The target was a sensor histidine kinase from Staphylococcus chromogenes, of which the sequence here may represent a single domain. Its binding site ran along an exposed β-strand and took in parts of the neighboring strands and helices. The binder was a 68-residue miniprotein that faced this site with its fourth strand and its helix. All structures and changes in binding described here were computed, not measured.

Target sequence: MAQDLHDTLGHVFASISIKANLAEKLFEKQPSQAVNQIKKIKQISTETLNQVRLIVENVQWVTFESEVQRVNQLLKQAQIEFVYFSNEYIHYISKENQTLLAMILRESINNIIKHSDASCVTVAISECGTLLNLRIQDNGMKLKEIPTLESIKKRVQQLEGELGVHSNKEGLLLDMTFQKECIK

Starting binder: MSRRNKKVMKVKVRGVKVSVPYYPEPPYIAIGKKEHKGKTYRFNNEGKDVKQLRRIVKRVIKTILDMN

Folding the sequences together gives this model.
């Protein structure tokens, strides 16, 4: 697996380098062709980042609701109360993007179990207008030092979303907002 | 394969009365929906007993009602 990832990334970076060099050579004589090479670089970069995240997490395609069921069992074993509700829009999101949302949930719950004395976790999916919102909140008291959220932030950015983080002695709230057209 | 018996719990949150189907035997599960500001929210939650399940349902309803 690590060898397969390295081979894949090597090919991707080689392709990006070739296309960047070609774009430089086309810039003055064929600018529309140069832009096409840049667009291909953008597409490759986006697709590769998505693939890397799925490979690194060893994640198969899953629905968000199936991850919620796994979280329910995990929190039950940890004797943590789990409150969940959703809006129907979650079911209209592509399987790829539901998997990315599920990975956000998984990492958030793992952080709560590892770093928090929470007795209750709330997960909510809601919508308003053009926006979808995912809220993950715990009531733990041991989150006085916020663990690094860079992995979660990057996943939210992959979906072109916004992440709000609110932490105090009463717990941690991750408030994530996505444009519906971006997460389809 | 076998169907489970359902009952209805009634909860009152912020002056709003809500009836929620639930299973009074393990696994204690409440499955329902609530409309708020033109949106439908669905929930499927488990408690360790009916008392905890009722508390969870009340939190779900309260959180929905507090949404903008």
């Amino acid at each position: 697996m690590a060898q397969d990832l390295h081979d894949t990334l090597g090919h991707v970076f080689a392709s990006i380098s070739i296309k960047a060099n070609l774009a430089e050579k086309l810039f003055e004589k064929q600018p529309s062709q140069a832009v096409n090479q840049i667009k291909k670089i953008k597409q490759i970069s986006t697709e590769t980042l998505n693939q890397v995240r799925l490979i690194v997490e060893n994640v198969q395609w899953v629905t968000f609701e199936s991850e919620v069921q796994r979280v329910n069992q995990l929190l039950k074993q940890a004797q943590i109360e789990f409150v969940y509700f959703s809006n129907e829009y979650i079911h209209y999101i592509s399987k790829e993007n539901q998997t990315l949302l599920a990975m956000i949930l998984r990492e958030s719950i793992n952080n709560i179990i590892k770093h928090s004395d929470a007795s209750c976790v709330t997960v909510a999916i809601s919508e308003c207008g053009t926006l979808l919102n995912l809220r993950i909140q715990d009531n733990g008291m041991k989150l006085k030092e916020i663990p690094t959220l860079e992995s979660i932030k990057k996943r939210v950015q992959q979906l072109e979303g916004e992440l709000g983080v609110h932490s105090n002695k009463e717990g941690l709230l991750l408030d994530m907002t996505f444009q519906k057209e971006c997460i389809k | 394969m076998s169907r489970r018996n359902k009952k209805v719990m009634k909860v009152k949150v912020r002056g709003v009365k809500v009836s929620v189907p639930y299973y009074p035997e393990p696994p204690y599960i409440a499955i329902g929906k609530k409309e708020h500001k033109g949106k439908t929210y669905r929930f499927n939650n488990e408690g360790k007993d009916v008392k905890q399940l009722r508390r969870i349902v009340k939190r779900v309803i309260k959180t929905i009602l507090d949404m903008n």

In the starting model, the binder's strand lay alongside target residues Tyr84 to Glu88, while its helix covered target Glu81, Val83 and Phe85. Each candidate was made from, and compared with, the best design up to that point, called the parent.

## Candidate 1: position 43

The first substitution changed binder phenylalanine 43 to asparagine, removing a ring on the strand that packed against target Phe85. It was predicted to impair binding severely, and no reliable model of the complex emerged. A small polar amide was probably a poor replacement for an aromatic ring on this nonpolar surface.

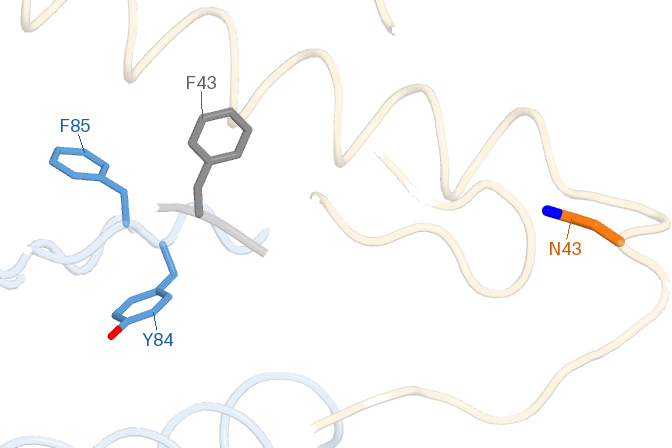
Phenylalanine 43 to asparagine, overlaid on the parent's pose near Tyr84 and Phe85, with the old side chain gray, the new one orange and target residues blue. Dashes in these pictures mark polar contacts in a single prediction; the text goes by what most predictions agree on, which may be fewer bonds.

## Candidate 2: position 45

Further along the strand, asparagine 45 was changed to tryptophan. The asparagine had formed a hydrogen bond with the backbone of target Tyr84. The substitution was predicted to be very harmful, and the binder's placement became uncertain. The bulky indole presumably could not reproduce the bond made by the compact amide.

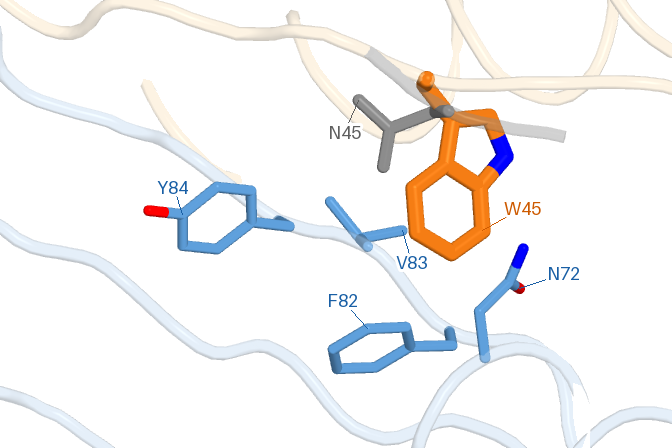
Asparagine 45 to tryptophan, with target Asn72, Phe82, Val83 and Tyr84.

## Candidate 3: position 39

Binder lysine 39, which rested against target Glu127, was changed to valine. Binding was predicted to be greatly impaired, with no dependable arrangement of the two chains. Valine likely lacked the reach to meet the glutamate, and it offered no complementary charge.

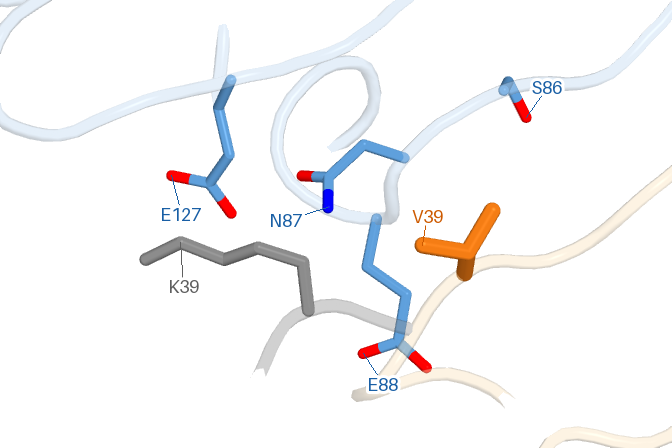
Lysine 39 to valine, overlaid on the parent's pose near target Ser86, Asn87, Glu88 and Glu127.

## Candidate 4: position 40

This candidate changed threonine 40 to lysine at a strand position linked to target Asn87 by a backbone hydrogen bond. The substitution was predicted to be harmless but brought no clear gain, so the parent was retained. Lysine kept the bond, although binder Arg42 stopped packing against target Glu88. An interaction made through the backbone may have depended little on the side chain.

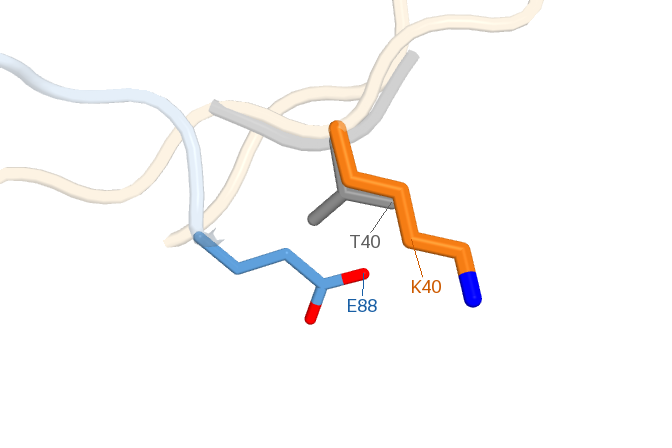
Threonine 40 to lysine, with target Glu88.

## Candidate 5: position 45

Next came asparagine 45 to alanine, replacing the amide that bonded to the backbone of target Tyr84 with a methyl group. This was predicted to be strongly harmful, and the complex could not be modelled with confidence. Since both a larger and a smaller residue had fared badly, the loss of the hydrogen bond was a likelier explanation than crowding alone.

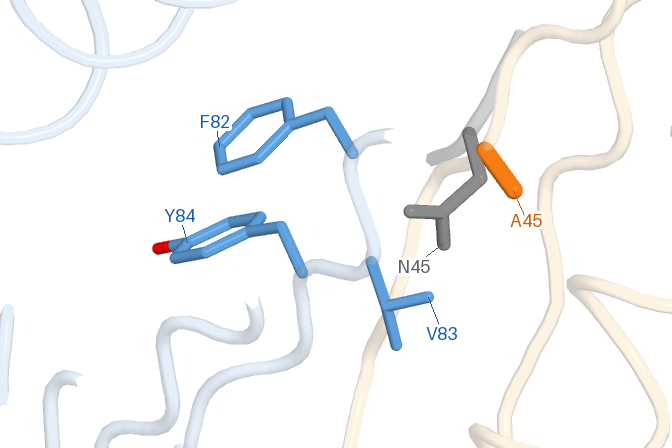
Asparagine 45 to alanine, overlaid on the parent's pose near target Phe82, Val83 and Tyr84.

## Candidate 6: position 42

A charge was reversed by changing arginine 42 to glutamate. The arginine had paired its backbone with target Ser86, and had packed against and formed a salt bridge with target Glu88. The substitution was predicted to improve binding, and this candidate became the parent.

Glu42 preserved the backbone pairing and the packing, and added a hydrogen bond to target His91. Elsewhere, binder Lys39 gained a hydrogen bond to the backbone of target Glu127, while binder Arg59 lost touch with target Cys120. The new bonds apparently outweighed both the lost salt bridge and the closeness of Glu42 to the similarly charged Glu88.

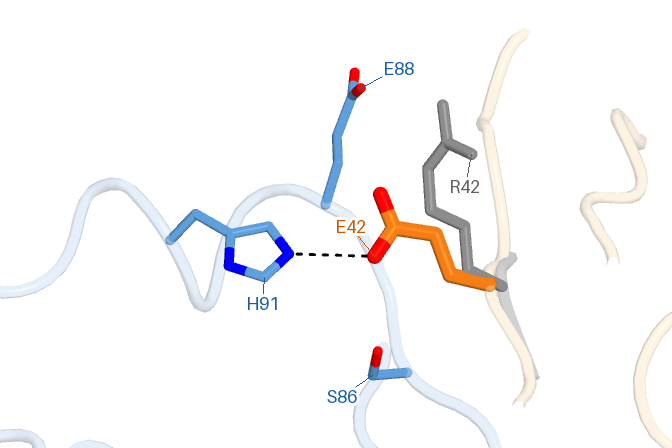
Arginine 42 to glutamate, with target Ser86, Glu88 and His91.

## Candidate 7: positions 52, 56 and 60

Three substitutions were combined in the helix: glutamine 52 to histidine, isoleucine 56 to leucine and valine 60 to methionine. In the parent, Gln52 hydrogen-bonded to target Glu81, Ile56 packed against Glu81 and Val83, and Val60 against Phe85. Together the changes were predicted to impair binding sharply, leaving no trustworthy pose. The altered shapes may have spoiled the fit of the helix, but no single substitution could be blamed.

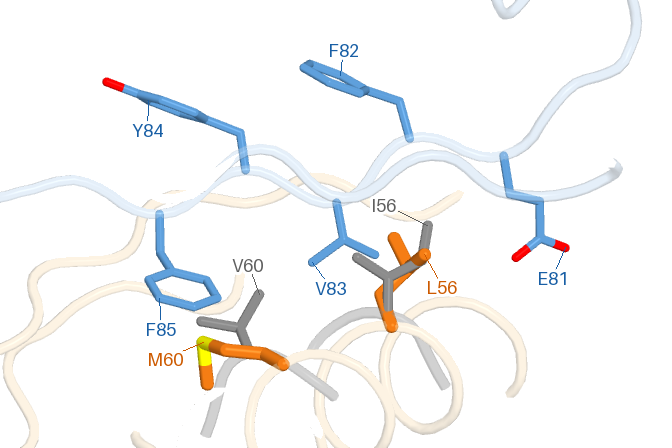
Isoleucine 56 to leucine and valine 60 to methionine, with target Glu81, Phe82, Val83, Tyr84 and Phe85.

## Candidate 8: positions 42, 46 and 67

This candidate changed glutamate 42 to valine, glutamate 46 to leucine and methionine 67 to tyrosine. Glu42 had contacted target Ser86, Glu88 and His91, and Glu46 had made a hydrogen bond to Asn72 and a salt bridge with Lys76. Met67, just beyond the helix, had lain against Phe85 and Ser126. The set was predicted to be very harmful, and its binding mode was unresolved. Valine and leucine could not supply the glutamates' polar side-chain bonds, a plausible cause that could not be separated from the effect of the tyrosine.

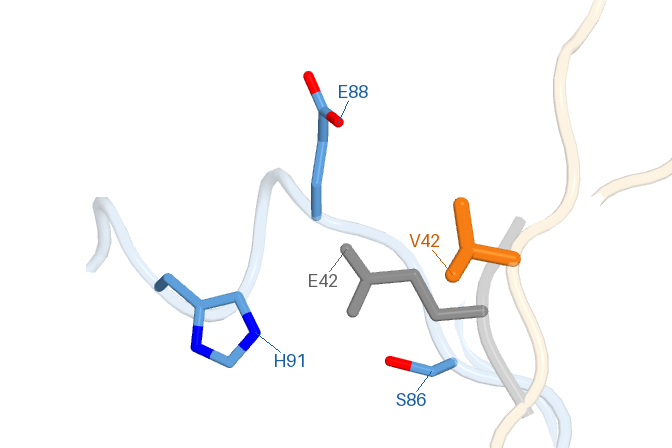
Glutamate 42 to valine, with target Ser86, Glu88 and His91.

## Candidate 9: position 60

In the helix, valine 60 was changed to glutamate where it packed against target Phe85. The substitution was predicted to impair binding greatly, and the binder found no convincing position. Burying a carboxylate against the ring would probably have cost favorable interactions with water, as well as the valine's nonpolar contact.

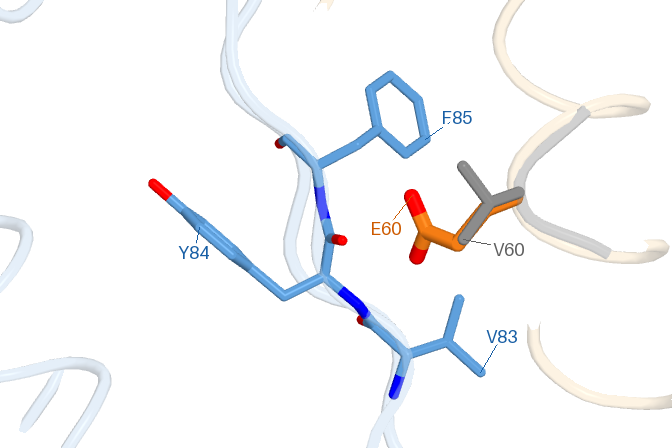
Valine 60 to glutamate, overlaid on the parent's pose near target Val83, Tyr84 and Phe85.

## Candidate 10: position 39

Lysine 39 was changed to serine. In this parent, the lysine both packed against target Glu127 and hydrogen-bonded to its backbone. The change was predicted to be highly harmful and gave no reliable complex. Serine is polar and valine nonpolar, but both are short and uncharged, suggesting that the position needed the length of lysine, its charge, or both.

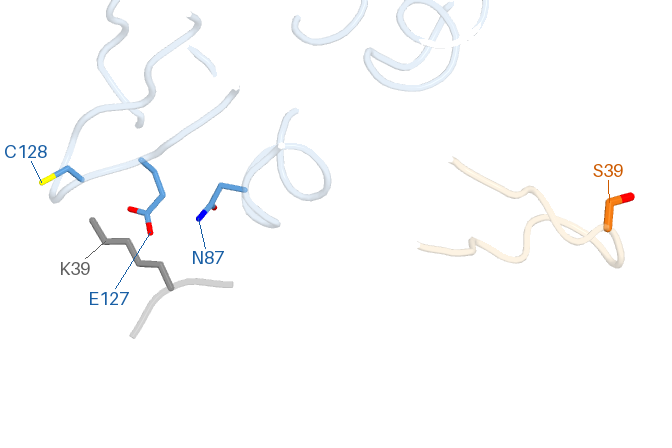
Lysine 39 to serine, overlaid on the parent's pose near target Asn87, Glu127 and Cys128.

## Candidate 11: position 56

Isoleucine 56, the helix residue lying against target Glu81 and Val83, was changed to threonine. Binding was predicted to be severely impaired, and the docking of the binder was uncertain. Threonine retained the branched shape but was shorter, so it may have left too little hydrocarbon surface to cover these residues.

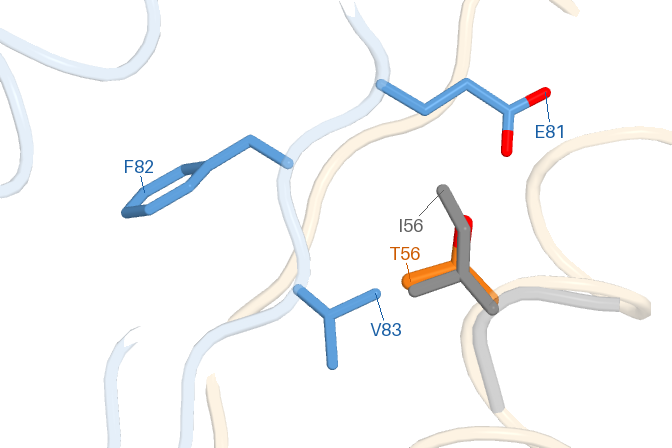
Isoleucine 56 to threonine, with target Glu81, Phe82 and Val83.

## Candidate 12: positions 40, 42 and 63

Here the substitutions were threonine 40 to glutamate, glutamate 42 to tyrosine and threonine 63 to tyrosine. In the parent, Thr40 paired its backbone with target Glu88, Glu42 contacted Ser86, Glu88 and His91, and Thr63 packed against Phe85. The combination was predicted to be very harmful.

Tyr63 spread across target Val83, Phe85 and Thr122 and hydrogen-bonded to the last, while binder Arg59 regained contact with Cys120. However, Glu40, now making a backbone hydrogen bond with Asn87, brought another negative charge near Glu88, and Tyr42 lacked the bond to His91. These strand changes may have outweighed the extra packing, though the individual effects were not isolated.

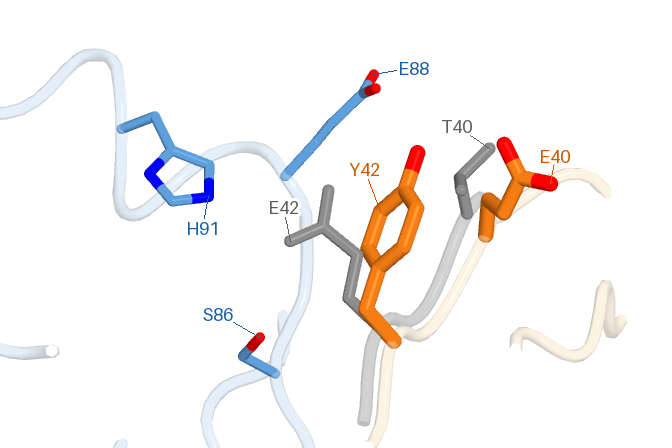
Glutamate 42 to tyrosine and threonine 40 to glutamate, with target Ser86, Glu88 and His91.

## Candidate 13: position 52

Glutamine 52, which hydrogen-bonded to target Glu81 from the helix, was changed to glutamate. Despite their similar shapes, the exchange was predicted to impair binding heavily, and no credible pose remained. It probably turned a hydrogen-bond donor into a negative charge that repelled its former partner.

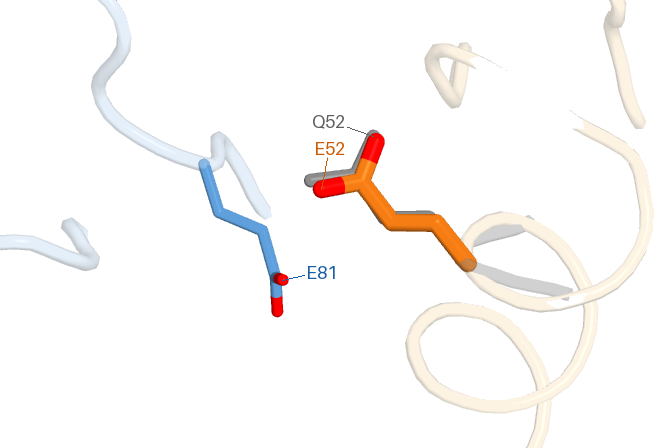
Glutamine 52 to glutamate, overlaid on the parent's pose near target Glu81.

## Candidate 14: position 42

The substitution of glutamate 42 to tyrosine was now tested alone. The glutamate had paired with the backbone of target Ser86, packed against Glu88 and hydrogen-bonded to His91. The change was predicted to be strongly harmful.

Tyrosine kept the pairing and packing, and binder Arg59 again touched target Cys120. The bond to His91 disappeared, however, as did that from binder Lys39 to the backbone of Glu127. Arginine and tyrosine had both lacked these bonds and both fared worse than glutamate, suggesting that the bonds mattered more than avoiding a like charge beside Glu88.

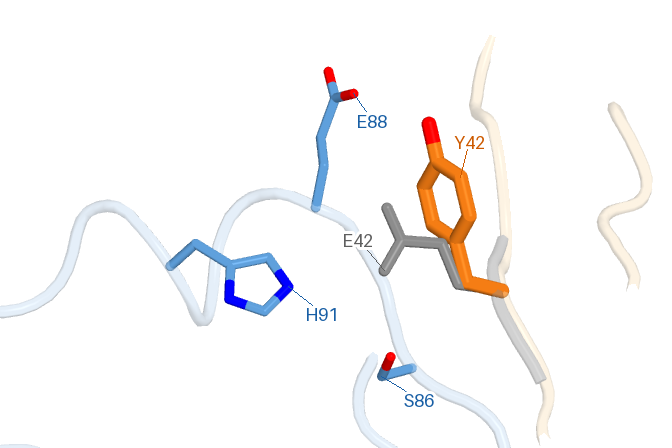
Glutamate 42 to tyrosine, with target Ser86, Glu88 and His91.

## Candidate 15: positions 44, 56 and 63

This candidate combined asparagine 44 to histidine, isoleucine 56 to lysine and threonine 63 to glutamate. Asn44 had only grazed target Tyr84, Ile56 had packed against Glu81 and Val83, and Thr63 against Phe85. The group was predicted to be helpful, and all three substitutions passed into the new parent.

His44 made only glancing contact with target Gln69 and Tyr84, and Glu63 continued to pack against Phe85. Lys56 kept the isoleucine's packing and added a hydrogen bond to the backbone of target Phe82. Unlike threonine, it offered a long hydrocarbon stem, and its charged tip may have suited the acidic Glu81. Meanwhile, binder Arg59 exchanged its salt bridge with Glu81 for a hydrogen bond to target Thr122. The gain could be assigned only to the three substitutions together.

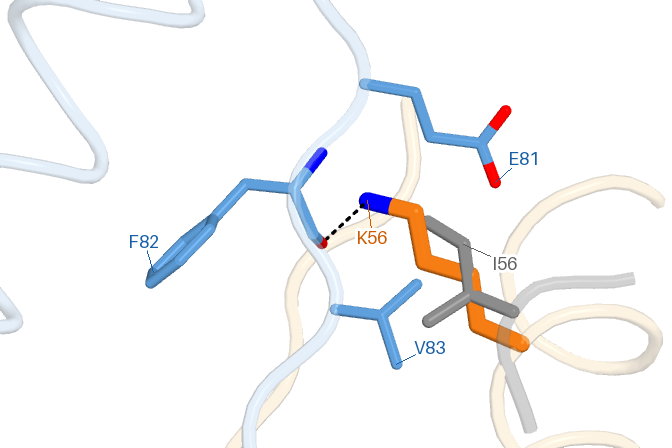
Isoleucine 56 to lysine, with target Glu81, Phe82 and Val83.

## Candidate 16: position 59

Arginine 59 was changed to glutamine at a helix position that now packed against target Val83 and hydrogen-bonded to Thr122. The substitution was predicted to improve binding and was kept. Glutamine made the same contacts, so these did not explain the gain. With the salt bridge to Glu81 already gone, a neutral amide may simply have served without a charge that needed a partner.

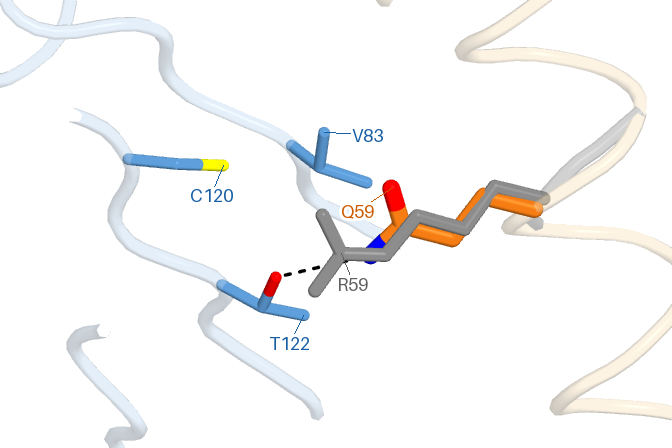
Arginine 59 to glutamine, with target Val83, Cys120 and Thr122.

## The resulting design

Candidate 16 was the best design overall. It differed from the start by Glu42, His44, Lys56, Gln59 and Glu63, and was predicted to bind far better, with a confidently modelled interface. In this model, binder Glu63 also formed a salt bridge with target Arg135.

Final binder: MSRRNKKVMKVKVRGVKVSVPYYPEPPYIAIGKKEHKGKTYEFHNEGKDVKQLRRKVKQVIKEILDMN

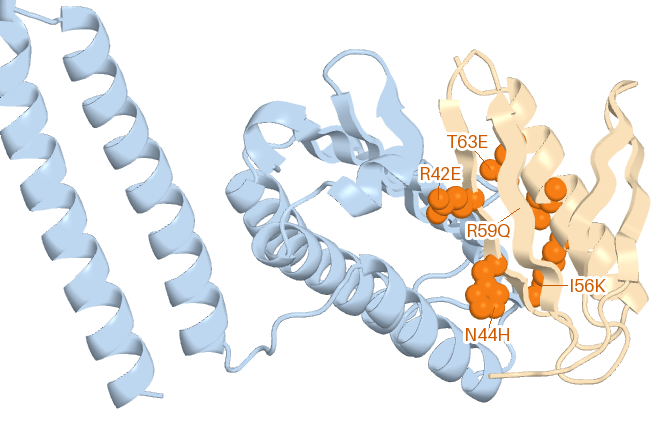
The final complex, with the target pale blue, the binder pale orange and the side chains that differ from the start shown as orange spheres.

## What the predictions favored

The predictions favored a binder strand paired with the target backbone at Ser86 and Glu88, beside a largely nonpolar cluster around target Phe85. Binder Phe43 and Val60 appeared important to that cluster, since asparagine and glutamate, respectively, were poorly tolerated. Tyr41, Ile64 and Met67 also covered the ring but were never varied alone.

Around this core, the favored strand residues were a long, positive Lys39 for target Glu127, Glu42 for His91, and the amide of Asn45 for the backbone of Tyr84. Binder Glu46 met target Asn72 and Lys76, though its role was not isolated, and position 40 accepted threonine or lysine. On the helix, the predictions favored a neutral hydrogen-bond donor at 52 for target Glu81, enough length at 56 to cover Glu81 and Val83, and glutamine at 59 for Thr122. Lys56 and Glu63 were supported only in combination with His44.

The changes to avoid were shortening residue 39 or 56, replacing Asn45 with alanine or tryptophan, placing tyrosine at 42, and putting a negative charge at 52 or 60. Charge alone was an unreliable guide, since glutamate was disfavored beside target Glu81 but preferred beside Glu88, where it could also reach His91.